The target is a putative polyhydroxyalkanoic acid system protein from Gammaproteobacteria, or possibly one domain of it. Its binding site combines a hydrophobic loop and the start of a helix with more polar strands nearby.

Target sequence: MSHIVVERQHSLERDVVRSLAEDLAESLSRQYDIRYRWHDDVIVFKRVGAHGRVIVDEQRVRVELDLGFLLMAFERTIQDEIENTLDEKLNA

Starting antibody Fv: VH: QVQLKQSGAELVRPGASVKLSCKASGYTFNDLVLNWLKKRPGQGLEWIARIILFLDFTYYNENFKDKATLTAEKSSSNVYMQLSSLTSEDSAVYFCARIFVSEDDPDHYALDVWGTGTTVTVSS VL: DIVMTQSQKFMSTSGGDRVSITCKTSQNVRNFVAWFQQKPGQSPKLLIYSASNRYTGVSDRFTGSGSGTEFIFTISYAQSEDLADYFCHQGLNLPPTFGAGTKLELK

Modelled complex:
Amino acid sequence: MSHIVVERQHSLERDVVRSLAEDLAESLSRQYDIRYRWHDDVIVFKRVGAHGRVIVDEQRVRVELDLGFLLMAFERTIQDEIENTLDEKLNA
Amino acid sequence: QVQLKQSGAELVRPGASVKLSCKASGYTFNDLVLNWLKKRPGQGLEWIARIILFLDFTYYNENFKDKATLTAEKSSSNVYMQLSSLTSEDSAVYFCARIFVSEDDPDHYALDVWGTGTTVTVSS
Amino acid sequence: DIVMTQSQKFMSTSGGDRVSITCKTSQNVRNFVAWFQQKPGQSPKLLIYSASNRYTGVSDRFTGSGSGTEFIFTISYAQSEDLADYFCHQGLNLPPTFGAGTKLELK
Repeated sequence: MSHIVVERQHSLERDVVRSLAEDLAESLSRQYDIRYRWHDDVIVFKRVGAHGRVIVDEQRVRVELDLGFLLMAFERTIQDEIENTLDEKLNA
Repeated sequence: QVQLKQSGAELVRPGASVKLSCKASGYTFNDLVLNWLKKRPGQGLEWIARIILFLDFTYYNENFKDKATLTAEKSSSNVYMQLSSLTSEDSAVYFCARIFVSEDDPDHYALDVWGTGTTVTVSS
Repeated sequence: DIVMTQSQKFMSTSGGDRVSITCKTSQNVRNFVAWFQQKPGQSPKLLIYSASNRYTGVSDRFTGSGSGTEFIFTISYAQSEDLADYFCHQGLNLPPTFGAGTKLELK
């Protein structure tokens, strides 16, 4: 079982940061088939062998992801992708 | 109804290779997560490898990384396991088995559907 | 690798009795344990997963319990069709590993 936590601060408008968070979630869905849905300002991931959330608020984006038997070998790759995506999009 | 149909028994010579098949039906092939396992008399099952079709990725047991290779053919809904450089230690029954996961317990898995097994006999 | 130990290779039943099989693990596997039944010439059948959850269609005579490093599989009223090999399996760590099995025989 692998646990990823990535958090970044931001000063973006709510609609902008929600769009970026959804872009990240779509990328993970396309690459790893990790399905997601919105629940208020939280994206919830729920998939066999992986679950977690993206929490979006006024000051930060926080990604929490638990990787089980399907995706545990991809922990470093997924974490690096999340970090790179957030660093790129939150500073653009 | 999900079914896994395995190829028939194999009698092979030492040093040869053999390719075993496991055909899935009654299930969306791309959603398949399939394990291969080895059973020798008087011993527990040994896990060989797990292929995840939608990721095109295979986890191998370190003890089998130079012995077994998994491939898949989506057009025929087949997963193959090739065993190379066969010795008498490779004589066994080989099973394919798919992973089941309850939605209520997505972190756990079990092997709920098994193929009938393929007996491989390595002769001198 | 996590070693799954079933200390008894054989158990006998006179029919109608309660049979319990223990599986001990070399490391904590939480509740990531399954139990299988296998009859001669057949493939394994899943009975219990997540230590205590009965798979669909499995008789309520079969139960599982335990967590961590010790697990128990119980047949509450052994019948002739229950004569088989029973083995445990852990799915927490790679490689997933299996017990060597316990053969239930008629006394």

Binder residues carry H: for the heavy chain or L: for the light chain, target residues have no prefix, and numbering is sequential along each chain. All structures and binding outcomes here are computational estimates, and none has been measured.

At the start, CDR-H2 lies against the target's L70 to F74 stretch, while CDR-H3 reaches F69, V48, G49, H51 and M1. This design is the first running best, and each mutant is made from the running best and compared with it.

## Mutant 1

What happens when CDR-H3 takes H:V101->G + H:D107->G + H:Y109->F? Computed binding goes down. H:V101 normally rests against V48 and F69, and H:D107 touches M1 and hydrogen-bonds to H51. Glycine removes both side chains and may loosen the loop, while H:Y109, beside F69, loses only its hydroxyl. The mutant cannot be placed reliably on the target, so this reading rests on the old contacts.

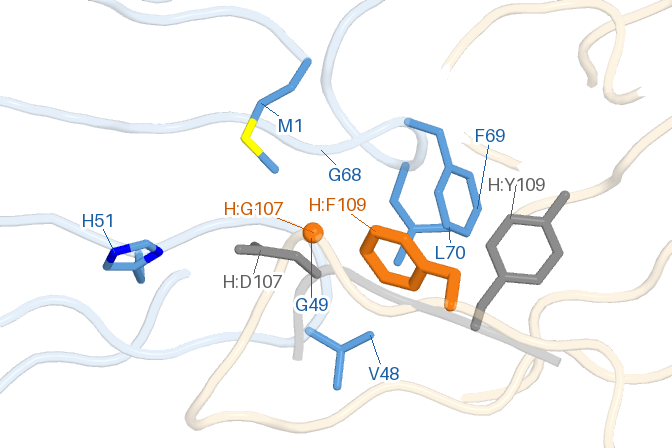
H:Y109->F and H:D107->G near M1, H51 and F69, with old side chains in gray, new ones in orange and target residues in blue. Dashes in these pictures mark polar contacts in a single prediction; some don't hold up in repeat predictions, and the text doesn't count them.

## Mutant 2

How does H:F54->M + H:Y59->W + L:F32->G fare? It is disfavored by the calculation. H:F54 lies against L70, H:Y59 hydrogen-bonds to the backbone of L70 and A73, and L:F32 grazes M1. Removing two rings and enlarging a third may spoil the fit, but there is no dependable bound model to show how.

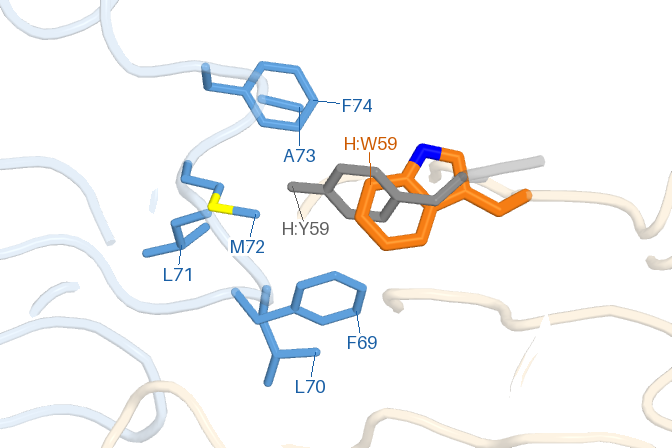
H:Y59->W beside L70, M72 and A73.

## Mutant 3

Does removing a hydroxyl, with H:Y59->F, matter? Computed binding stays about level, and the starting design is kept. The backbone hydrogen bonds vanish and the binder shifts, leaving the ring against A73 and F74. H:I52 loses L70 and L:L94 loses M72, but new contacts, including H:V101 with L70 and H:E103 with V48, may compensate.

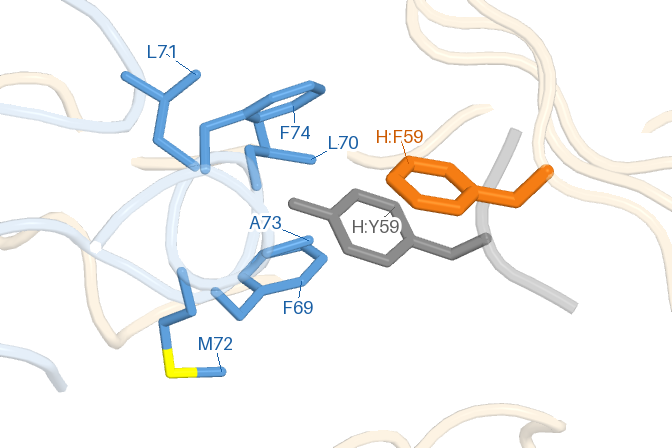
H:Y59->F with L70, A73 and F74.

## Mutant 4

What comes of H:F54->W + H:Y109->I + L:L94->Y? The modelled interface deteriorates. The original residues meet L70, F69 and M72, respectively, so the shapes facing the hydrophobic stretch change all at once. Where the replacements sit is uncertain, and none can be blamed individually.

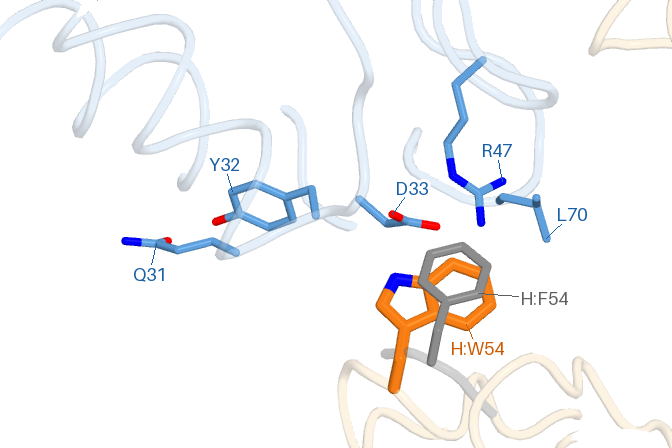
H:F54->W among Y32, D33, R47 and L70.

## Mutant 5

Can CDR-H1 accept a polar group through H:V33->T? The calculation finds little difference, and the change is not kept. Threonine has nearly the shape of valine, which probably explains why it still touches L70. Elsewhere, H:D107 slips off M1 at no evident cost.

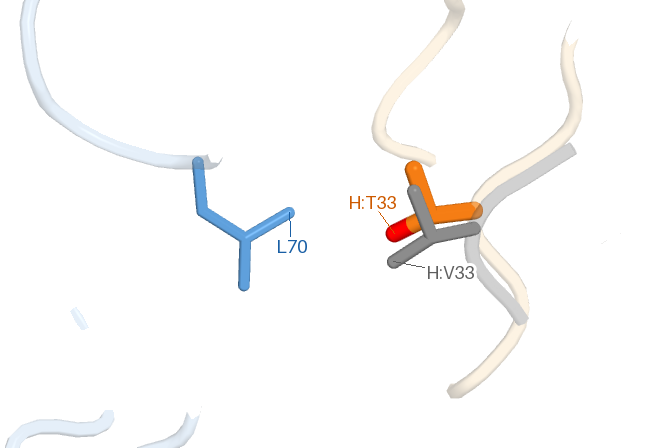
H:V33->T next to L70.

## Mutant 6

What does the larger ring of H:F57->W do? It is predicted to diminish binding. H:F57, in CDR-H2, sits against the helix residues A73 and F74. The tryptophan version yields no trustworthy complex, but a reasonable inference is that this spot suits a phenyl ring better than a bulkier indole.

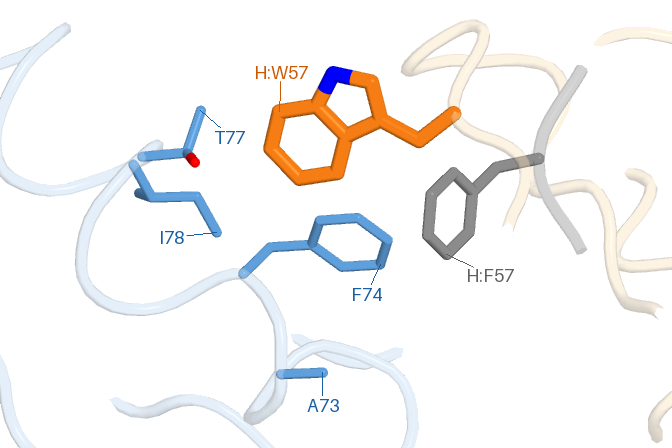
H:F57->W by A73, F74, T77 and I78.

## Mutant 7

How about a larger ring in CDR-H3, with H:Y109->W? Predicted binding is essentially unchanged, so tyrosine stays. Both rings lie against F69, suggesting that either aromatic face serves here. Tolerance of extra bulk depends on the position.

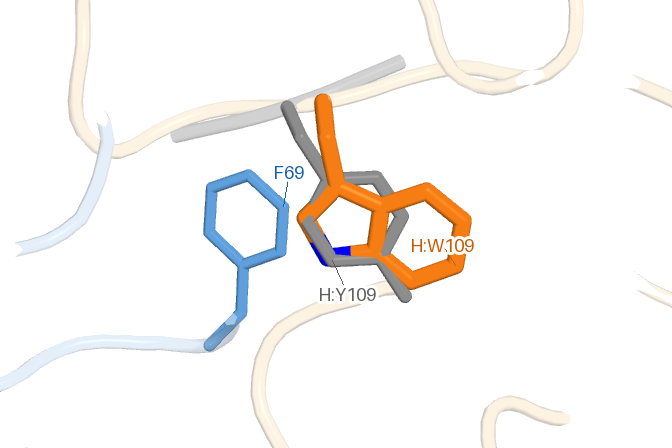
H:Y109->W alongside F69.

## Mutant 8

Where does H:F54->L + H:Y109->H + L:F32->T lead? This mutant is inferior by the score. Each change shrinks an aromatic residue, at positions that meet L70, F69 and, faintly, M1. Reduced hydrophobic coverage is a plausible cause, although the new contacts cannot be modelled with confidence.

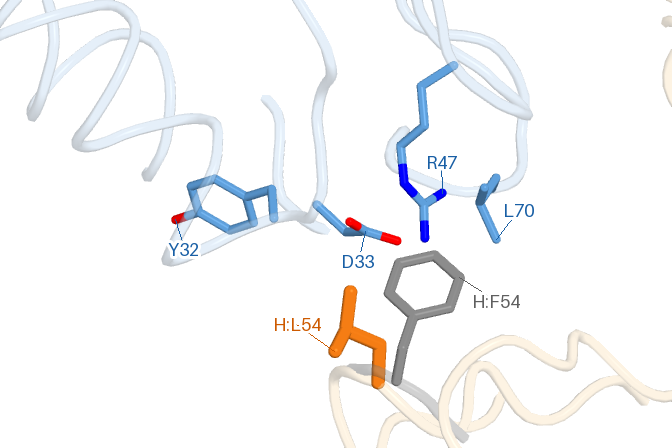
H:F54->L near Y32, D33, R47 and L70.

## Mutant 9

What is the effect of H:F54->W + H:F100->Y + H:P106->I? Computed binding goes up, and all three changes enter the running best. In CDR-H3, H:P106 offers a backbone hydrogen bond to G49, whereas H:I106 spreads against G49, A50, H51, D66 and G68. Small glycine and alanine residues may let its branched side chain settle close to the strands.

H:W54 keeps L70 and adds V48, while H:Y100, like the phenylalanine before it, makes no lasting target contact. H:E103 now leans on R47 and V48, and H:R50 on F69, though H:L55 loses L71 and H:V101 loses F69. The contacts make isoleucine an attractive explanation, but the gain belongs to the combination.

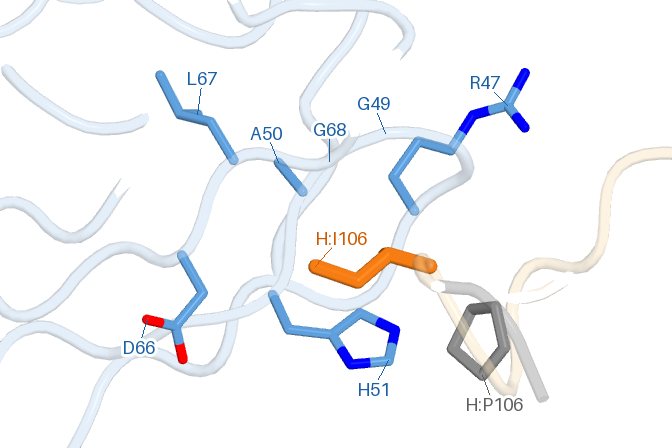
H:P106->I with G49, A50, H51, D66 and G68.

## Mutant 10

How does the new running best respond to H:V33->I + H:I52->L + H:T58->V? The calculation disfavors the set. H:V33 and H:I52 both touch L70, while H:T58 has no regular partner on the target. Reshaping two neighbors of the same leucine may disturb their fit, though the bound arrangement is too uncertain to confirm it.

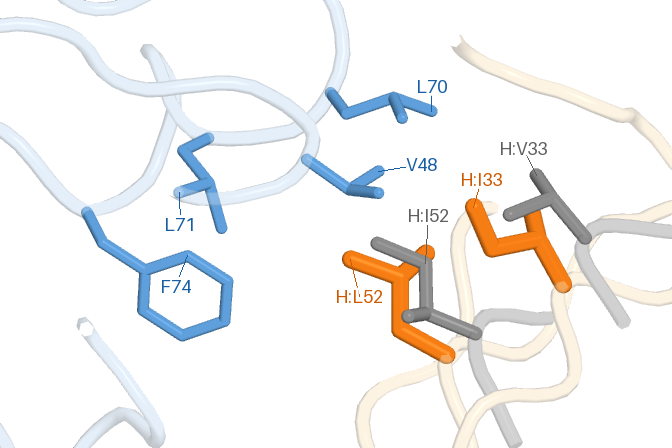
H:I52->L and H:V33->I near V48, L70, L71 and F74.

## Mutant 11

And what of H:V33->I + H:I52->S + H:V101->S? Computed binding goes down sharply. In the running best, all three positions touch L70, and H:V101 also meets V48. No reliable complex emerges, but small, polar serines would be expected to cover these nonpolar side chains poorly.

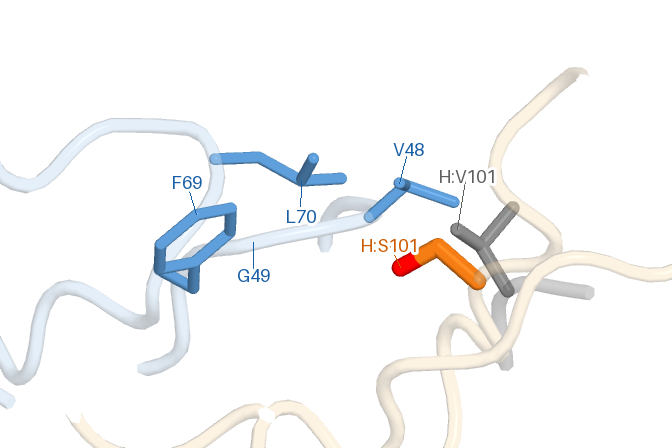
H:V101->S beside V48, G49, F69 and L70.

## Mutant 12

What follows from H:E103->D + H:I106->P? The pair is predicted to diminish binding. H:E103 touches V48, forms a salt bridge with R47 and has a backbone hydrogen bond to H51. Aspartate keeps the charge with less reach, and restoring proline probably gives up isoleucine's broad contact with the strands. With the mutant's placement unresolved, either change could be responsible.

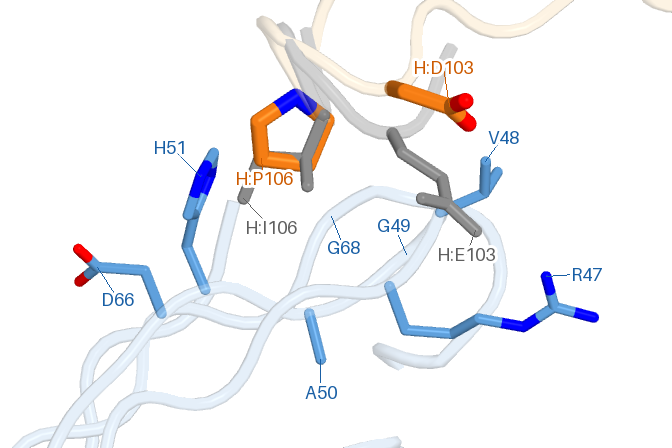
H:I106->P and H:E103->D near R47, V48, G49 and H51.

## Mutant 13

How does H:D107->G + L:L92->F turn out? It is far inferior by the score. H:D107 only brushes M1, which L:L92 in CDR-L3 also touches, and the mutant has no dependable bound model. These modest contacts do not explain so large a drop. A more flexible CDR-H3 or crowding by the new ring are possibilities.

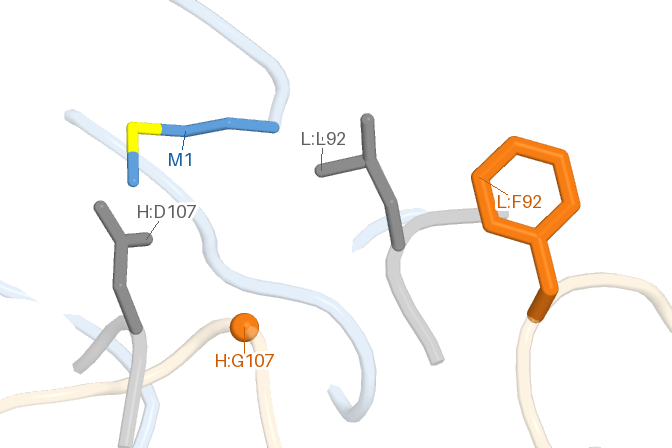
H:D107->G and L:L92->F around M1.

## Mutant 14

Do the charge changes in H:E103->L + L:F32->K make a difference? Computed binding holds roughly steady, and neither is adopted. Leucine loses the R47 salt bridge but still touches R47 and V48 and retains the backbone hydrogen bond to H51. L:K32 lets go of M1. At H:103, shape and backbone position may therefore matter more than charge.

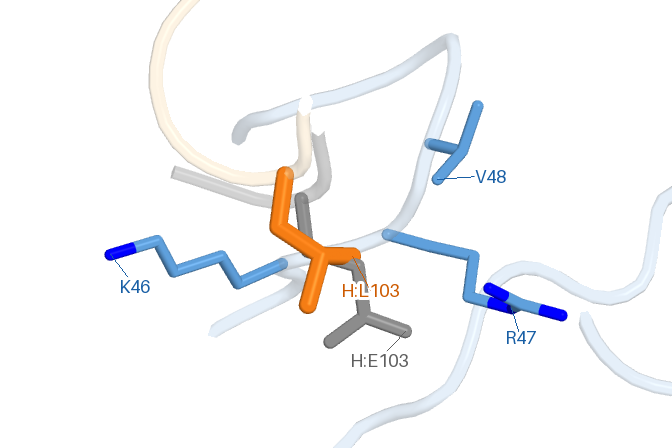
H:E103->L next to K46, R47 and V48.

## Mutant 15

What does H:V33->I + L:G91->D bring? The modelled interface improves, and this becomes the running best. The binder shifts, with H:I33 meeting V48 where valine meets L70. Neither glycine nor aspartate at L:91 touches the target consistently.

CDR-H1 now engages R47 through a backbone hydrogen bond from H:N30 and a salt bridge from H:D31. H:W54 trades V48 for Y32, H:R50 loses F69, and H:I52 loses L70. The new polar contacts may outweigh those losses, but neither change is tested alone. H:V33->I also appears in mutants 10 and 11, so a change from a disfavored set can still be part of a favored one.

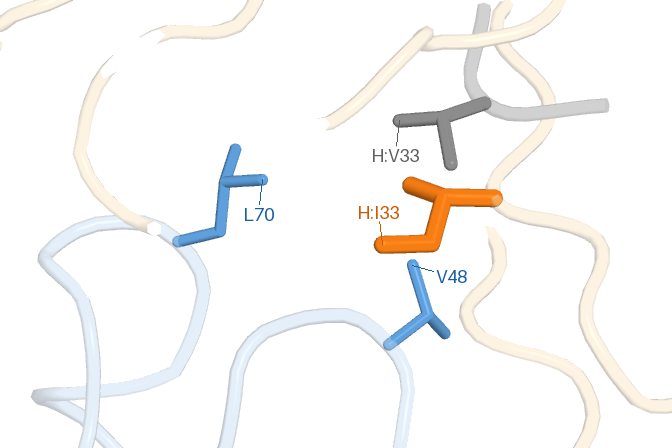
H:V33->I with V48 and L70.

## Mutant 16

Does H:L53->T in CDR-H2 have any effect? It is predicted to boost binding greatly, and it is carried forward. Neither leucine nor threonine makes a stable target contact, so the effect appears indirect. H:D31 gains a salt bridge to R35, H:W54 returns from Y32 to V48, and H:F57 gains A73, while H:I33 leaves V48. A smaller, more polar residue may help the neighboring loops settle, though the contacts do not establish how.

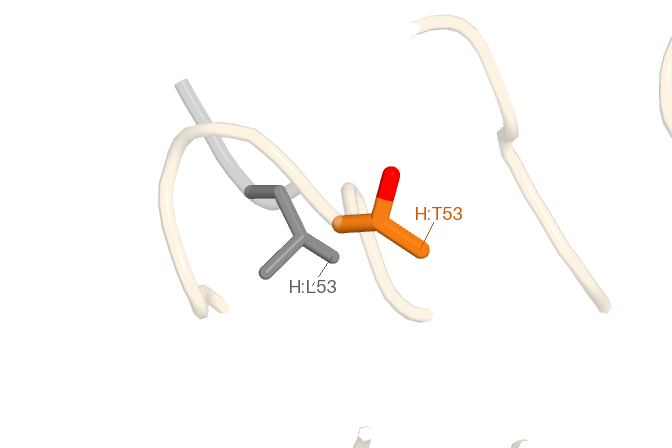
H:L53->T, with no target residue close enough to be drawn.

## Mutant 17

How does H:Y59->F behave in this altered setting? It is about even by the score, so tyrosine remains. The hydrogen bonds to the L70 and A73 backbone disappear, while the ring keeps A73 and adds F74. H:I52 moves from L71 to F74, H:I33 loses L70, and H:F57 loses A73. Again the hydroxyl seems dispensable, perhaps because the nonpolar contacts can rearrange.

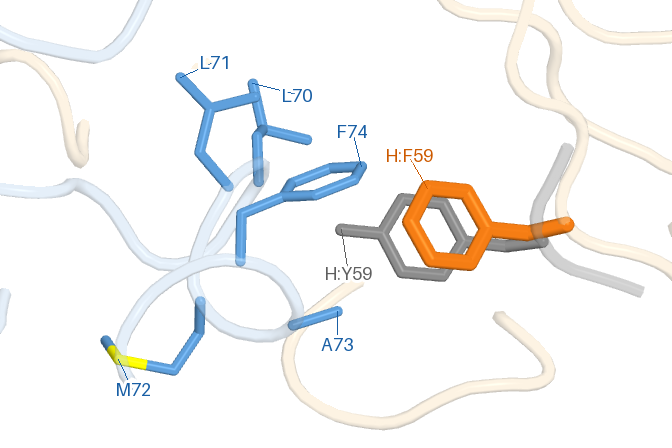
H:Y59->F beside the stretch from L70 to F74.

## Mutant 18

What results from H:D31->P + L:R30->W + L:F32->N? The modelled interface deteriorates severely. H:D31 touches V48 and forms salt bridges with R35 and R47, which proline cannot make. In CDR-L1, L:F32 now rests against F69 and L:R30 skims it. The mutant's position is uncertain, but losing charge pairing and an aromatic contact together is a plausible cause.

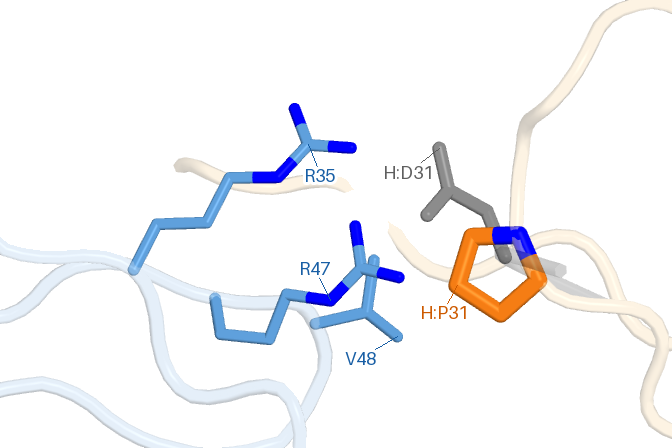
H:D31->P near R35, R47 and V48.

## What the predictions favor

The overall best is mutant 16, far superior to the start by the score and with a confidently predicted interface. It carries H:V33->I + H:L53->T + H:F54->W + H:F100->Y + H:P106->I + L:G91->D.

Final sequence: VH: QVQLKQSGAELVRPGASVKLSCKASGYTFNDLILNWLKKRPGQGLEWIARIITWLDFTYYNENFKDKATLTAEKSSSNVYMQLSSLTSEDSAVYFCARIYVSEDDIDHYALDVWGTGTTVTVSS VL: DIVMTQSQKFMSTSGGDRVSITCKTSQNVRNFVAWFQQKPGQSPKLLIYSASNRYTGVSDRFTGSGSGTEFIFTISYAQSEDLADYFCHQDLNLPPTFGAGTKLELK

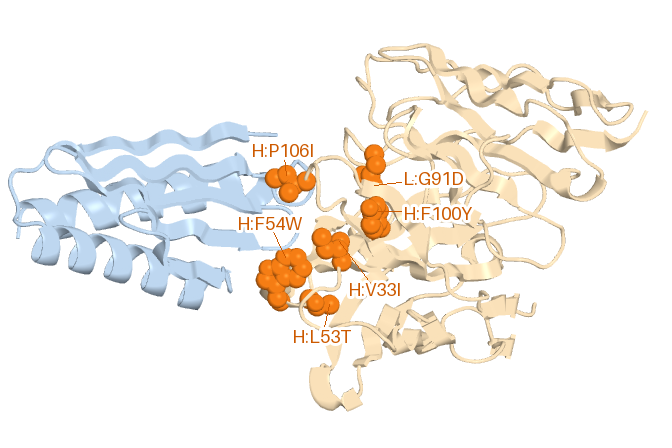
The whole final complex, with the target in pale blue, the binder in pale orange and side chains that differ from the start as orange spheres.

The predictions favor nonpolar and aromatic cover over the target's F69 to F74 stretch. H:Y109, L:F32 and L:L92 surround F69, H:I33 and H:I52 meet L70 and L71, and H:L55, H:F57 and H:Y59 line the helix. Phenylalanine is preferred to tryptophan at H:57. In the backgrounds tested, H:59 tolerates phenylalanine and H:109 tolerates tryptophan.

Toward the strands, the favored design places an acid at H:31 against R35 and R47, a large ring at H:54 against D33, R47 and V48, and a branched hydrophobic residue at H:106 over the surface around G49 and G68. H:V101 covers V48, and H:D107 hydrogen-bonds to the backbone of M1 and F69. Behind the interface, threonine is strongly preferred to leucine at H:53.

The calculations discourage combinations that put glycine or serine in place of H:I52, H:V101 or H:D107, shrink several aromatic residues together, or remove the H:D31 charge along with the L:F32 ring. Because those changes come in groups, they are firmer warnings about the combinations than about any single residue.